Client: The surface my nanobody covers is a patch of beta strands and a loop on a THAP4-like heme-binding beta-barrel domain-containing protein from Neptunitalea.

The target sequence, possibly a single domain, is: MSVTDVLLNDPEISFLTGTWEWRETKFVDSAAPLLVHYKRLANSKHTYHIHIAANGVILYLKDNEIFNEQEIIEIRKIQNIEANSLLLHVLEDNEPRIIEMQRLYLDDVMNVPYEFPYTKKDNGTYNWFYKVK

The starting nanobody is: QVQLQESGGGLVQPGGSLRLSCAASGSTSSIEFMGWYRQVPGKERELVATIFSGGITNFADSARGRFTISRGNAKNTVYLQMNNLKPEDTAVYYCWSMSSGGGFTKTWGQGTQVTVSS

Predicted starting complex, target first:
Amino acid sequence: MSVTDVLLNDPEISFLTGTWEWRETKFVDSAAPLLVHYKRLANSKHTYHIHIAANGVILYLKDNEIFNEQEIIEIRKIQNIEANSLLLHVLEDNEPRIIEMQRLYLDDVMNVPYEFPYTKKDNGTYNWFYKVK
Amino acid sequence: QVQLQESGGGLVQPGGSLRLSCAASGSTSSIEFMGWYRQVPGKERELVATIFSGGITNFADSARGRFTISRGNAKNTVYLQMNNLKPEDTAVYYCWSMSSGGGFTKTWGQGTQVTVSS
């Protein structure tokens, strides 16, 4: 089953294609989970986007300039009690990585934990992206 | 929670072949992909080959065409077949896996030495 086929035709995956604009990141302290901090686009000096093409290329943009590129090799669907996740198996400069992406509420909102733009691992780091039409 | 054990290293003449094996144990159902890295003393580890859970493979340029990677029937063992070995292939070879579940966890084996007539 090709990546292009699922990105075009699988309704649980095809929502990924397009351009996504970062709007906020929620940080939850793992040692004190009631302590929550936010970073928001309205208070940021920078813009961040993810573009996912149907051919399986992921582009990462800062201030509208591409700075990173990944090739999707495989997409796995993971379900749990609290969230449905897609695990994207990717190559970045020939190095294998896993990128998690979670559909939230509506087709237009996606959570990208820990990967971009904020990657802090010792807190819960939840980057929220909104689809740009 | 995943343990990896390599085997199959040794001494071989240039142009020869070796087959490395990596057996995974523990929480193996969470493994998303496995592969091989190698390290020459004083240098960074470098990728050799990856096999993804769906069976797709990927190779470093130095290995492409000479090496193959495969998975055993039970999917808990990964093999690296190395053909037409060169002195430059001399290194410690490490099996590597990445697991899903709660956060992505890397696991490394202890390594197996491959020496090509040096």

Consultant: That patch mixes hydrophobic residues, including I73, L87, L91, P96 and I98, with polar ones such as E74, R76, H89 and N94. Numbering runs sequentially along each chain, without an antibody scheme. All structures and binding effects here are computed predictions, not laboratory measurements. Each step is compared with the baseline, the best design so far.

Client: After N58H in the nanobody's CDR2, does binding go down?

Consultant: No, it is predicted to stay about level. N58 touches the target's L91 and hydrogen bonds to N94, including its backbone. Histidine keeps the L91 contact but loses those bonds, apparently at little net cost. The starting design remains the baseline.

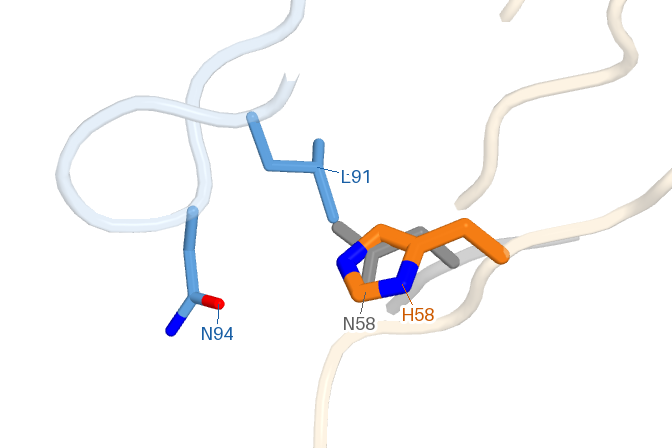
N58H beside the target's L91 and N94, with the old side chain gray, the new one orange and target residues blue. These views use one predicted model apiece and draw its polar contacts as dashes; only those that persist from model to model count as bonds in the text.

Client: Does T50W, also in CDR2, make a weaker binder?

Consultant: Yes, weaker in the prediction. T50 rests against the target's P96, whereas the tryptophan variant has no reliable placement. The large ring may not fit there. We keep threonine.

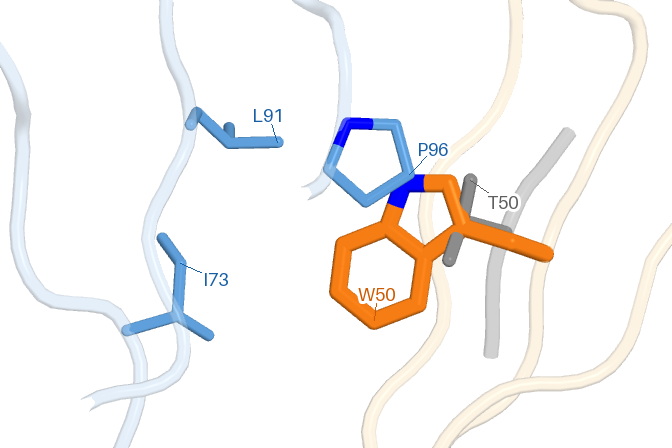
T50W with the target's I73, L91 and P96.

Client: Would you expect T50A to help the binder engage?

Consultant: No, I expect it to hinder engagement. The pose is again uncertain, so bulk cannot be the whole story. Alanine may be too small to reproduce threonine's fit against the target's P96. T50 stays.

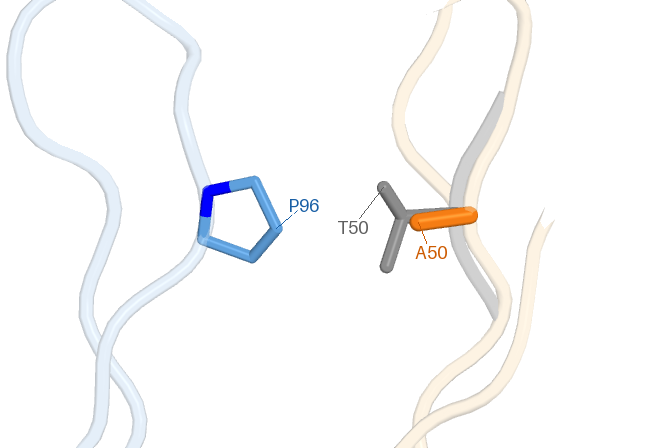
T50A laid onto the earlier design's pose, with the target's P96.

Client: Can I order F104V, in CDR3, without losing binding?

Consultant: Predicted binding holds roughly steady. F104 spans the target's L87, I98 and E100, while the shorter valine reaches only I98. The ring's extra reach seems dispensable, but without a gain the baseline is unchanged.

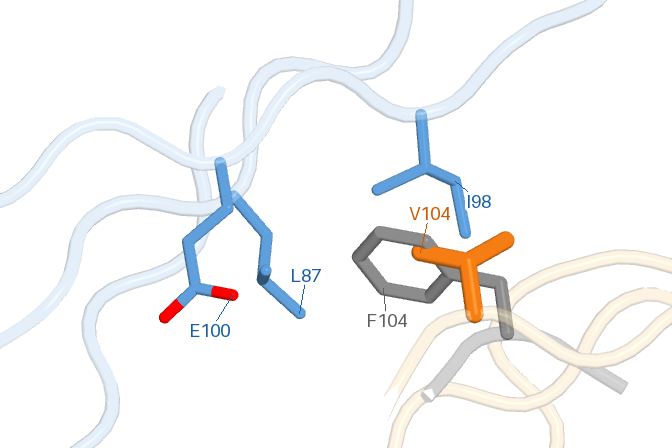
F104V with the target's L87, I98 and E100.

Client: Is the F52Y version, in CDR2, better than the baseline?

Consultant: No, it is modelled as a poorer binder. F52 nestles among the target's I73, H89 and P96. Tyrosine adds only a hydroxyl, yet leaves no dependable pose, perhaps because a polar group suits this largely hydrophobic spot badly. F52 stays.

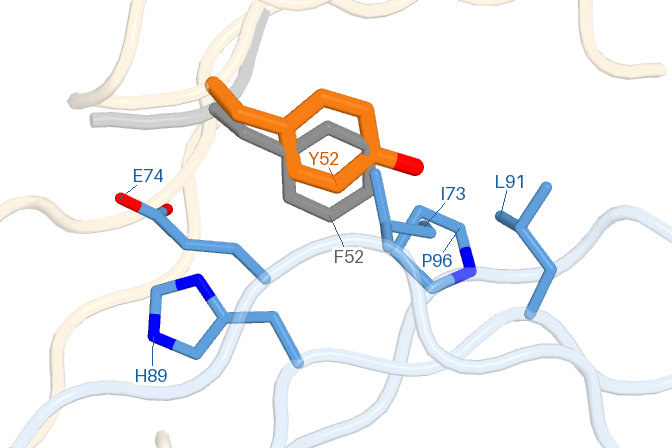
F52Y with the target's I73, E74, H89, L91 and P96.

Client: Is T50F likely to harm binding?

Consultant: Yes, it is predicted to be harmful, and is dropped. Threonine's contact with the target's P96 gives way to an unsettled pose. Rings often sit well against proline, but with larger and smaller replacements both losing, this space may call for threonine's size.

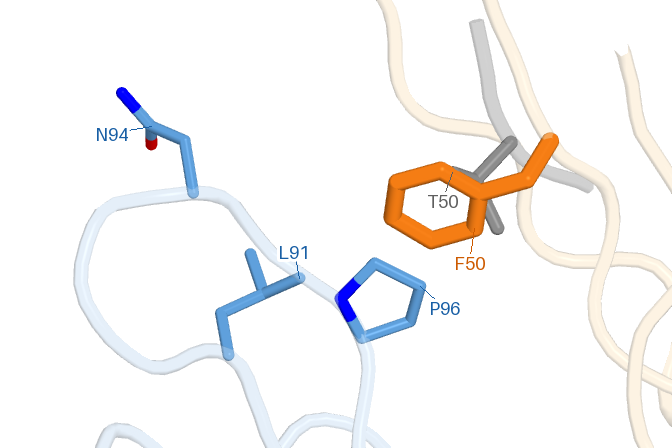
T50F with the target's L91, N94 and P96.

Client: Does binding fall with I56G in CDR2?

Consultant: Yes, computed binding falls. I56 leans on the target's I73, and the glycine variant cannot be placed with confidence. Removing the side chain probably sacrifices that packing and may loosen the loop. We keep I56.

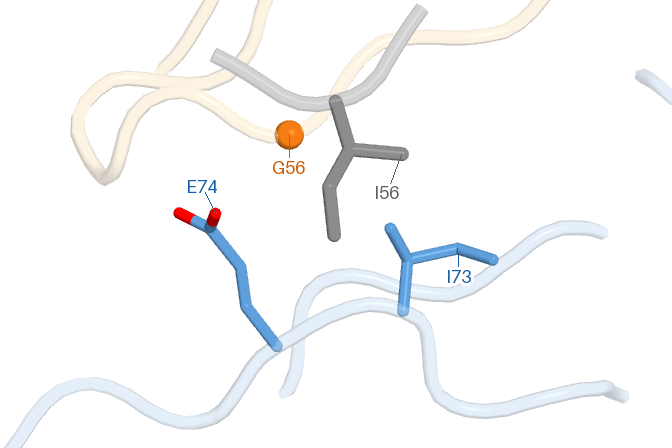
I56G with the target's I73 and E74.

Client: Is the binder weaker with W96D in CDR3?

Consultant: No, it is predicted to be stronger. The binder's W96 touches the target's P96, while aspartate makes no consistent target contact. The binder's S53 also loses a hydrogen bond to the target's E74. These contacts do not explain the gain. W96D enters the baseline.

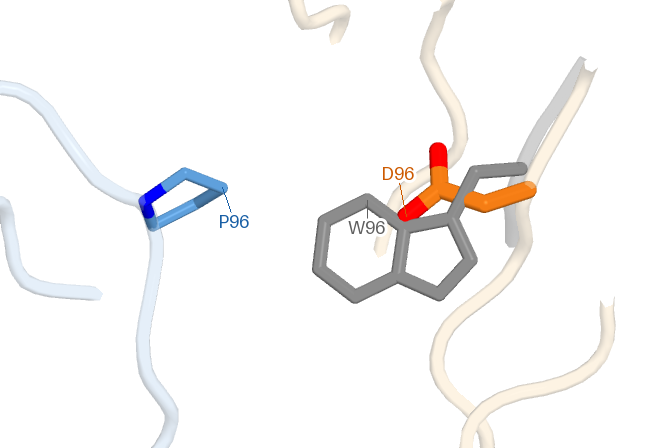
The binder's W96D with the target's P96.

Client: Should G54R, in CDR2, help engagement?

Consultant: No, it is expected to hinder it severely. G54 hydrogen bonds through its backbone to the target's E74. Arginine might seem a natural partner for glutamate, but no trustworthy pose emerges. The loop may need glycine's small size or unusual backbone angles, so G54 stays.

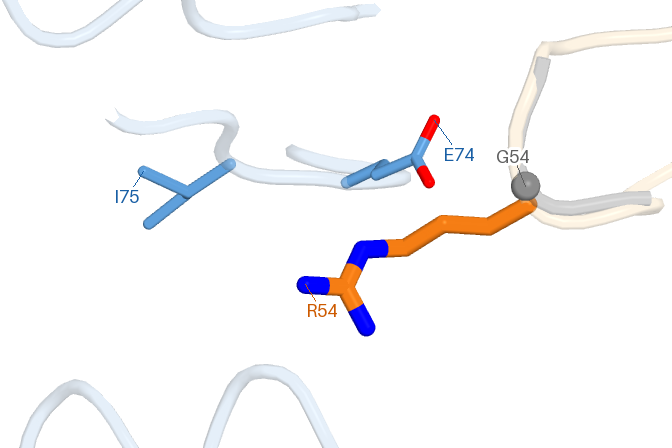
G54R laid onto the earlier design's pose, with the target's E74 and I75.

Client: Could I order F52H without sacrificing binding?

Consultant: No, predicted binding drops sharply. Phenylalanine's fit among the target's I73, H89 and P96 is replaced by an uncertain pose. Histidine, like tyrosine, brings polarity, which suggests this site prefers a nonpolar ring. We keep F52.

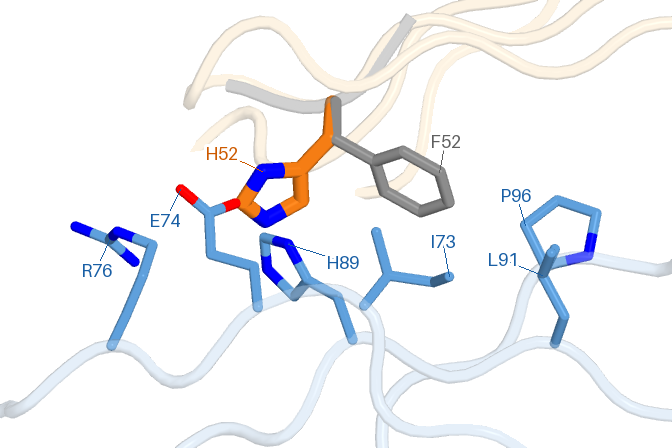
F52H laid onto the earlier design's pose, with the target's I73, E74, R76, H89, L91 and P96.

Client: With D96 in place, does N58H make a better binder than the baseline?

Consultant: Yes, a better one in the prediction. Histidine again touches the target's L91, and this time preserves the hydrogen bond to the backbone of N94, losing only asparagine's other bond to that residue. That may account for the different outcome, and it suggests a change's value depends on the surrounding design. H58 joins the baseline.

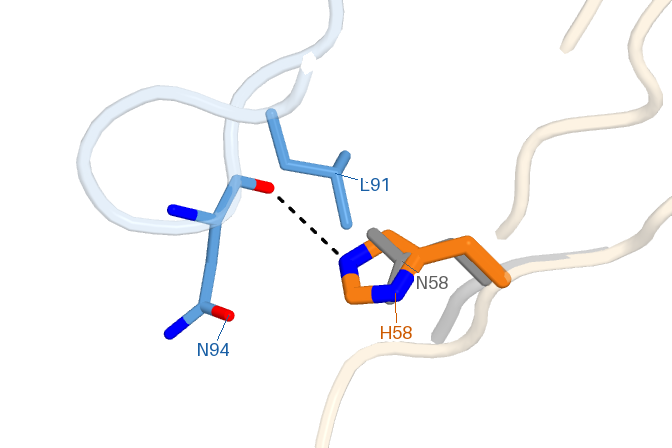
N58H with the target's L91 and N94.

Client: Is S53F, in CDR2, likely to be harmful?

Consultant: No, it is predicted to be beneficial. S53 has a backbone hydrogen bond to the target's E74. Phenylalanine keeps it and adds contact with the target's R76, while the binder's F33 now reaches the target's H89. Aromatic rings pair well with arginine's flat, charged end, a plausible source of the gain. F53 is carried forward.

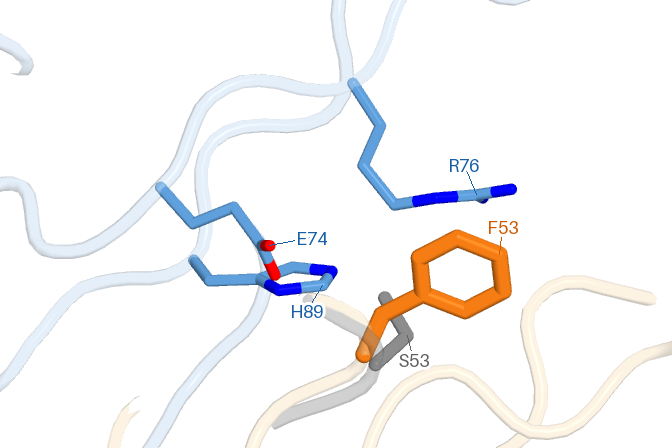
S53F with the target's E74, R76 and H89.

Client: Does binding go down if F53Y follows?

Consultant: No, modelled binding goes up. Tyrosine retains both the backbone bond to the target's E74 and the packing against R76, and adds a hydrogen bond to R76. Its hydroxyl probably helps because a polar partner is within reach. The baseline now carries Y53.

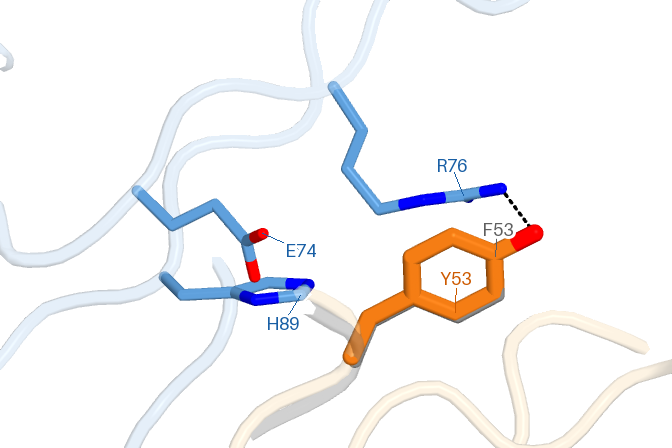
F53Y with the target's E74, R76 and H89.

Client: Does F33D, in CDR1, weaken the binder?

Consultant: Yes, it is predicted to be much weaker. F33 lies across the target's H89, P96, R97 and I98, whereas aspartate only grazes H89 and I98. A short, charged side chain presumably cannot replace that broad packing, even with an arginine nearby. F33 stays.

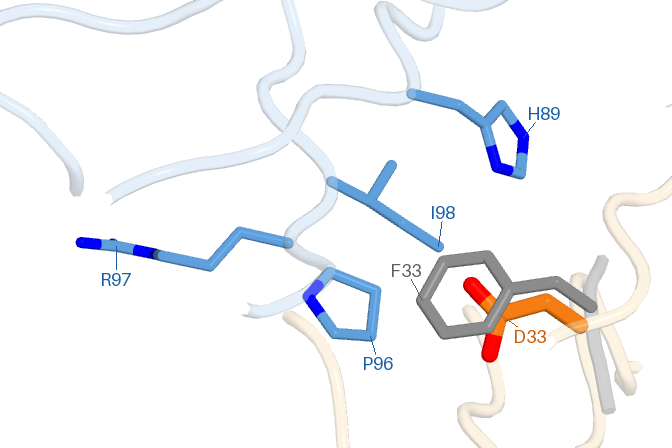
F33D with the target's H89, P96, R97 and I98.

Client: Would T50H help it engage the target?

Consultant: No, computed engagement suffers. Histidine still touches the target's P96, and the framework residues Y37 and L47 gain packing against the target's E95. The contacts alone do not explain the loss, though it fits a preference for threonine's size and shape. T50 remains.

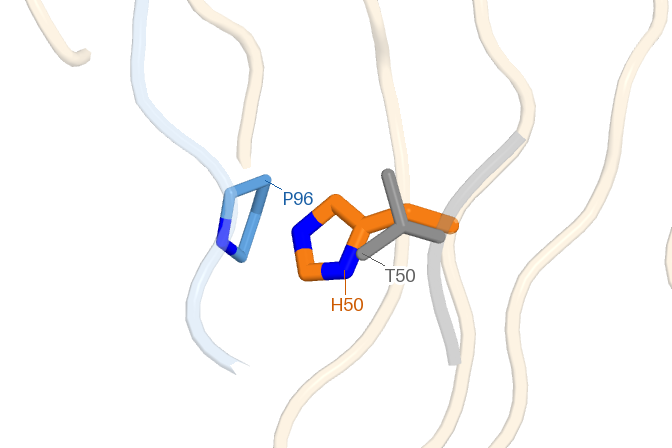
T50H with the target's P96.

Client: Can I order I56R and keep binding?

Consultant: Yes, it is expected to hold about steady. Arginine touches the target's I73 as isoleucine does, probably through the hydrocarbon part of its side chain. Together with the glycine result, this suggests that reaching I73 matters more than the exact residue. The baseline keeps I56.

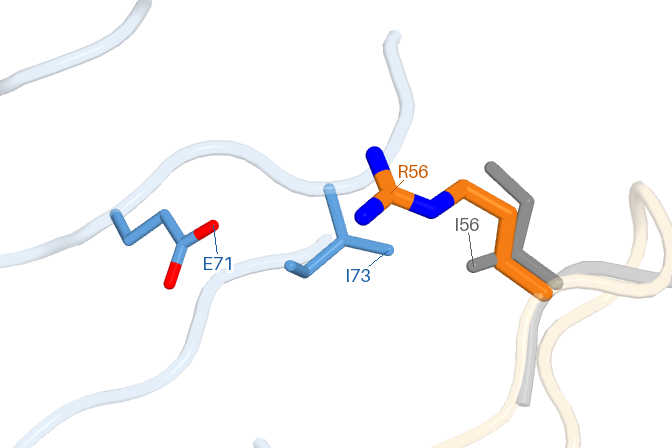
I56R with the target's E71 and I73.

Client: Which design comes out best overall?

Consultant: The one carrying S53Y, N58H and W96D. It is predicted to bind far better than the start, with a confidently modelled interface.

Its sequence is: QVQLQESGGGLVQPGGSLRLSCAASGSTSSIEFMGWYRQVPGKERELVATIFYGGITHFADSARGRFTISRGNAKNTVYLQMNNLKPEDTAVYYCDSMSSGGGFTKTWGQGTQVTVSS

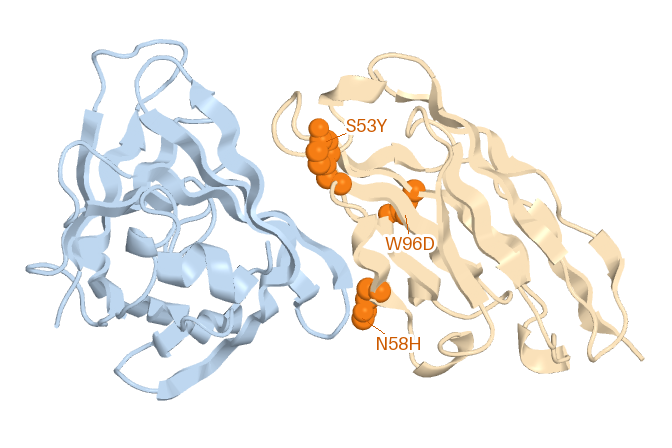
The whole final complex, with the target pale blue, the binder pale orange and side chains that differ from the start as orange spheres.

Client: What does this target want from a binder?

Consultant: The predictions favor nonpolar rings at binder positions 33 and 52, covering the target's H89 and P96 and extending to I98 and I73 respectively. They favor threonine at 50, glycine at 54, and a side chain at 56 long enough to reach the target's I73. Position 104 tolerates the smaller valine.

Around that core, they favor tyrosine at binder position 53 against the target's R76, and histidine at 58 beside L91 and N94, the latter helping only once aspartate replaces tryptophan at 96. The binder's E32 forms a salt bridge with the target's R76, Y37 hydrogen bonds to E95, and M98 touches I98, though no step tests them.

The changes to avoid, on these predictions, are aspartate at 33, alanine or rings at 50, polar rings at 52, arginine at 54 and glycine at 56.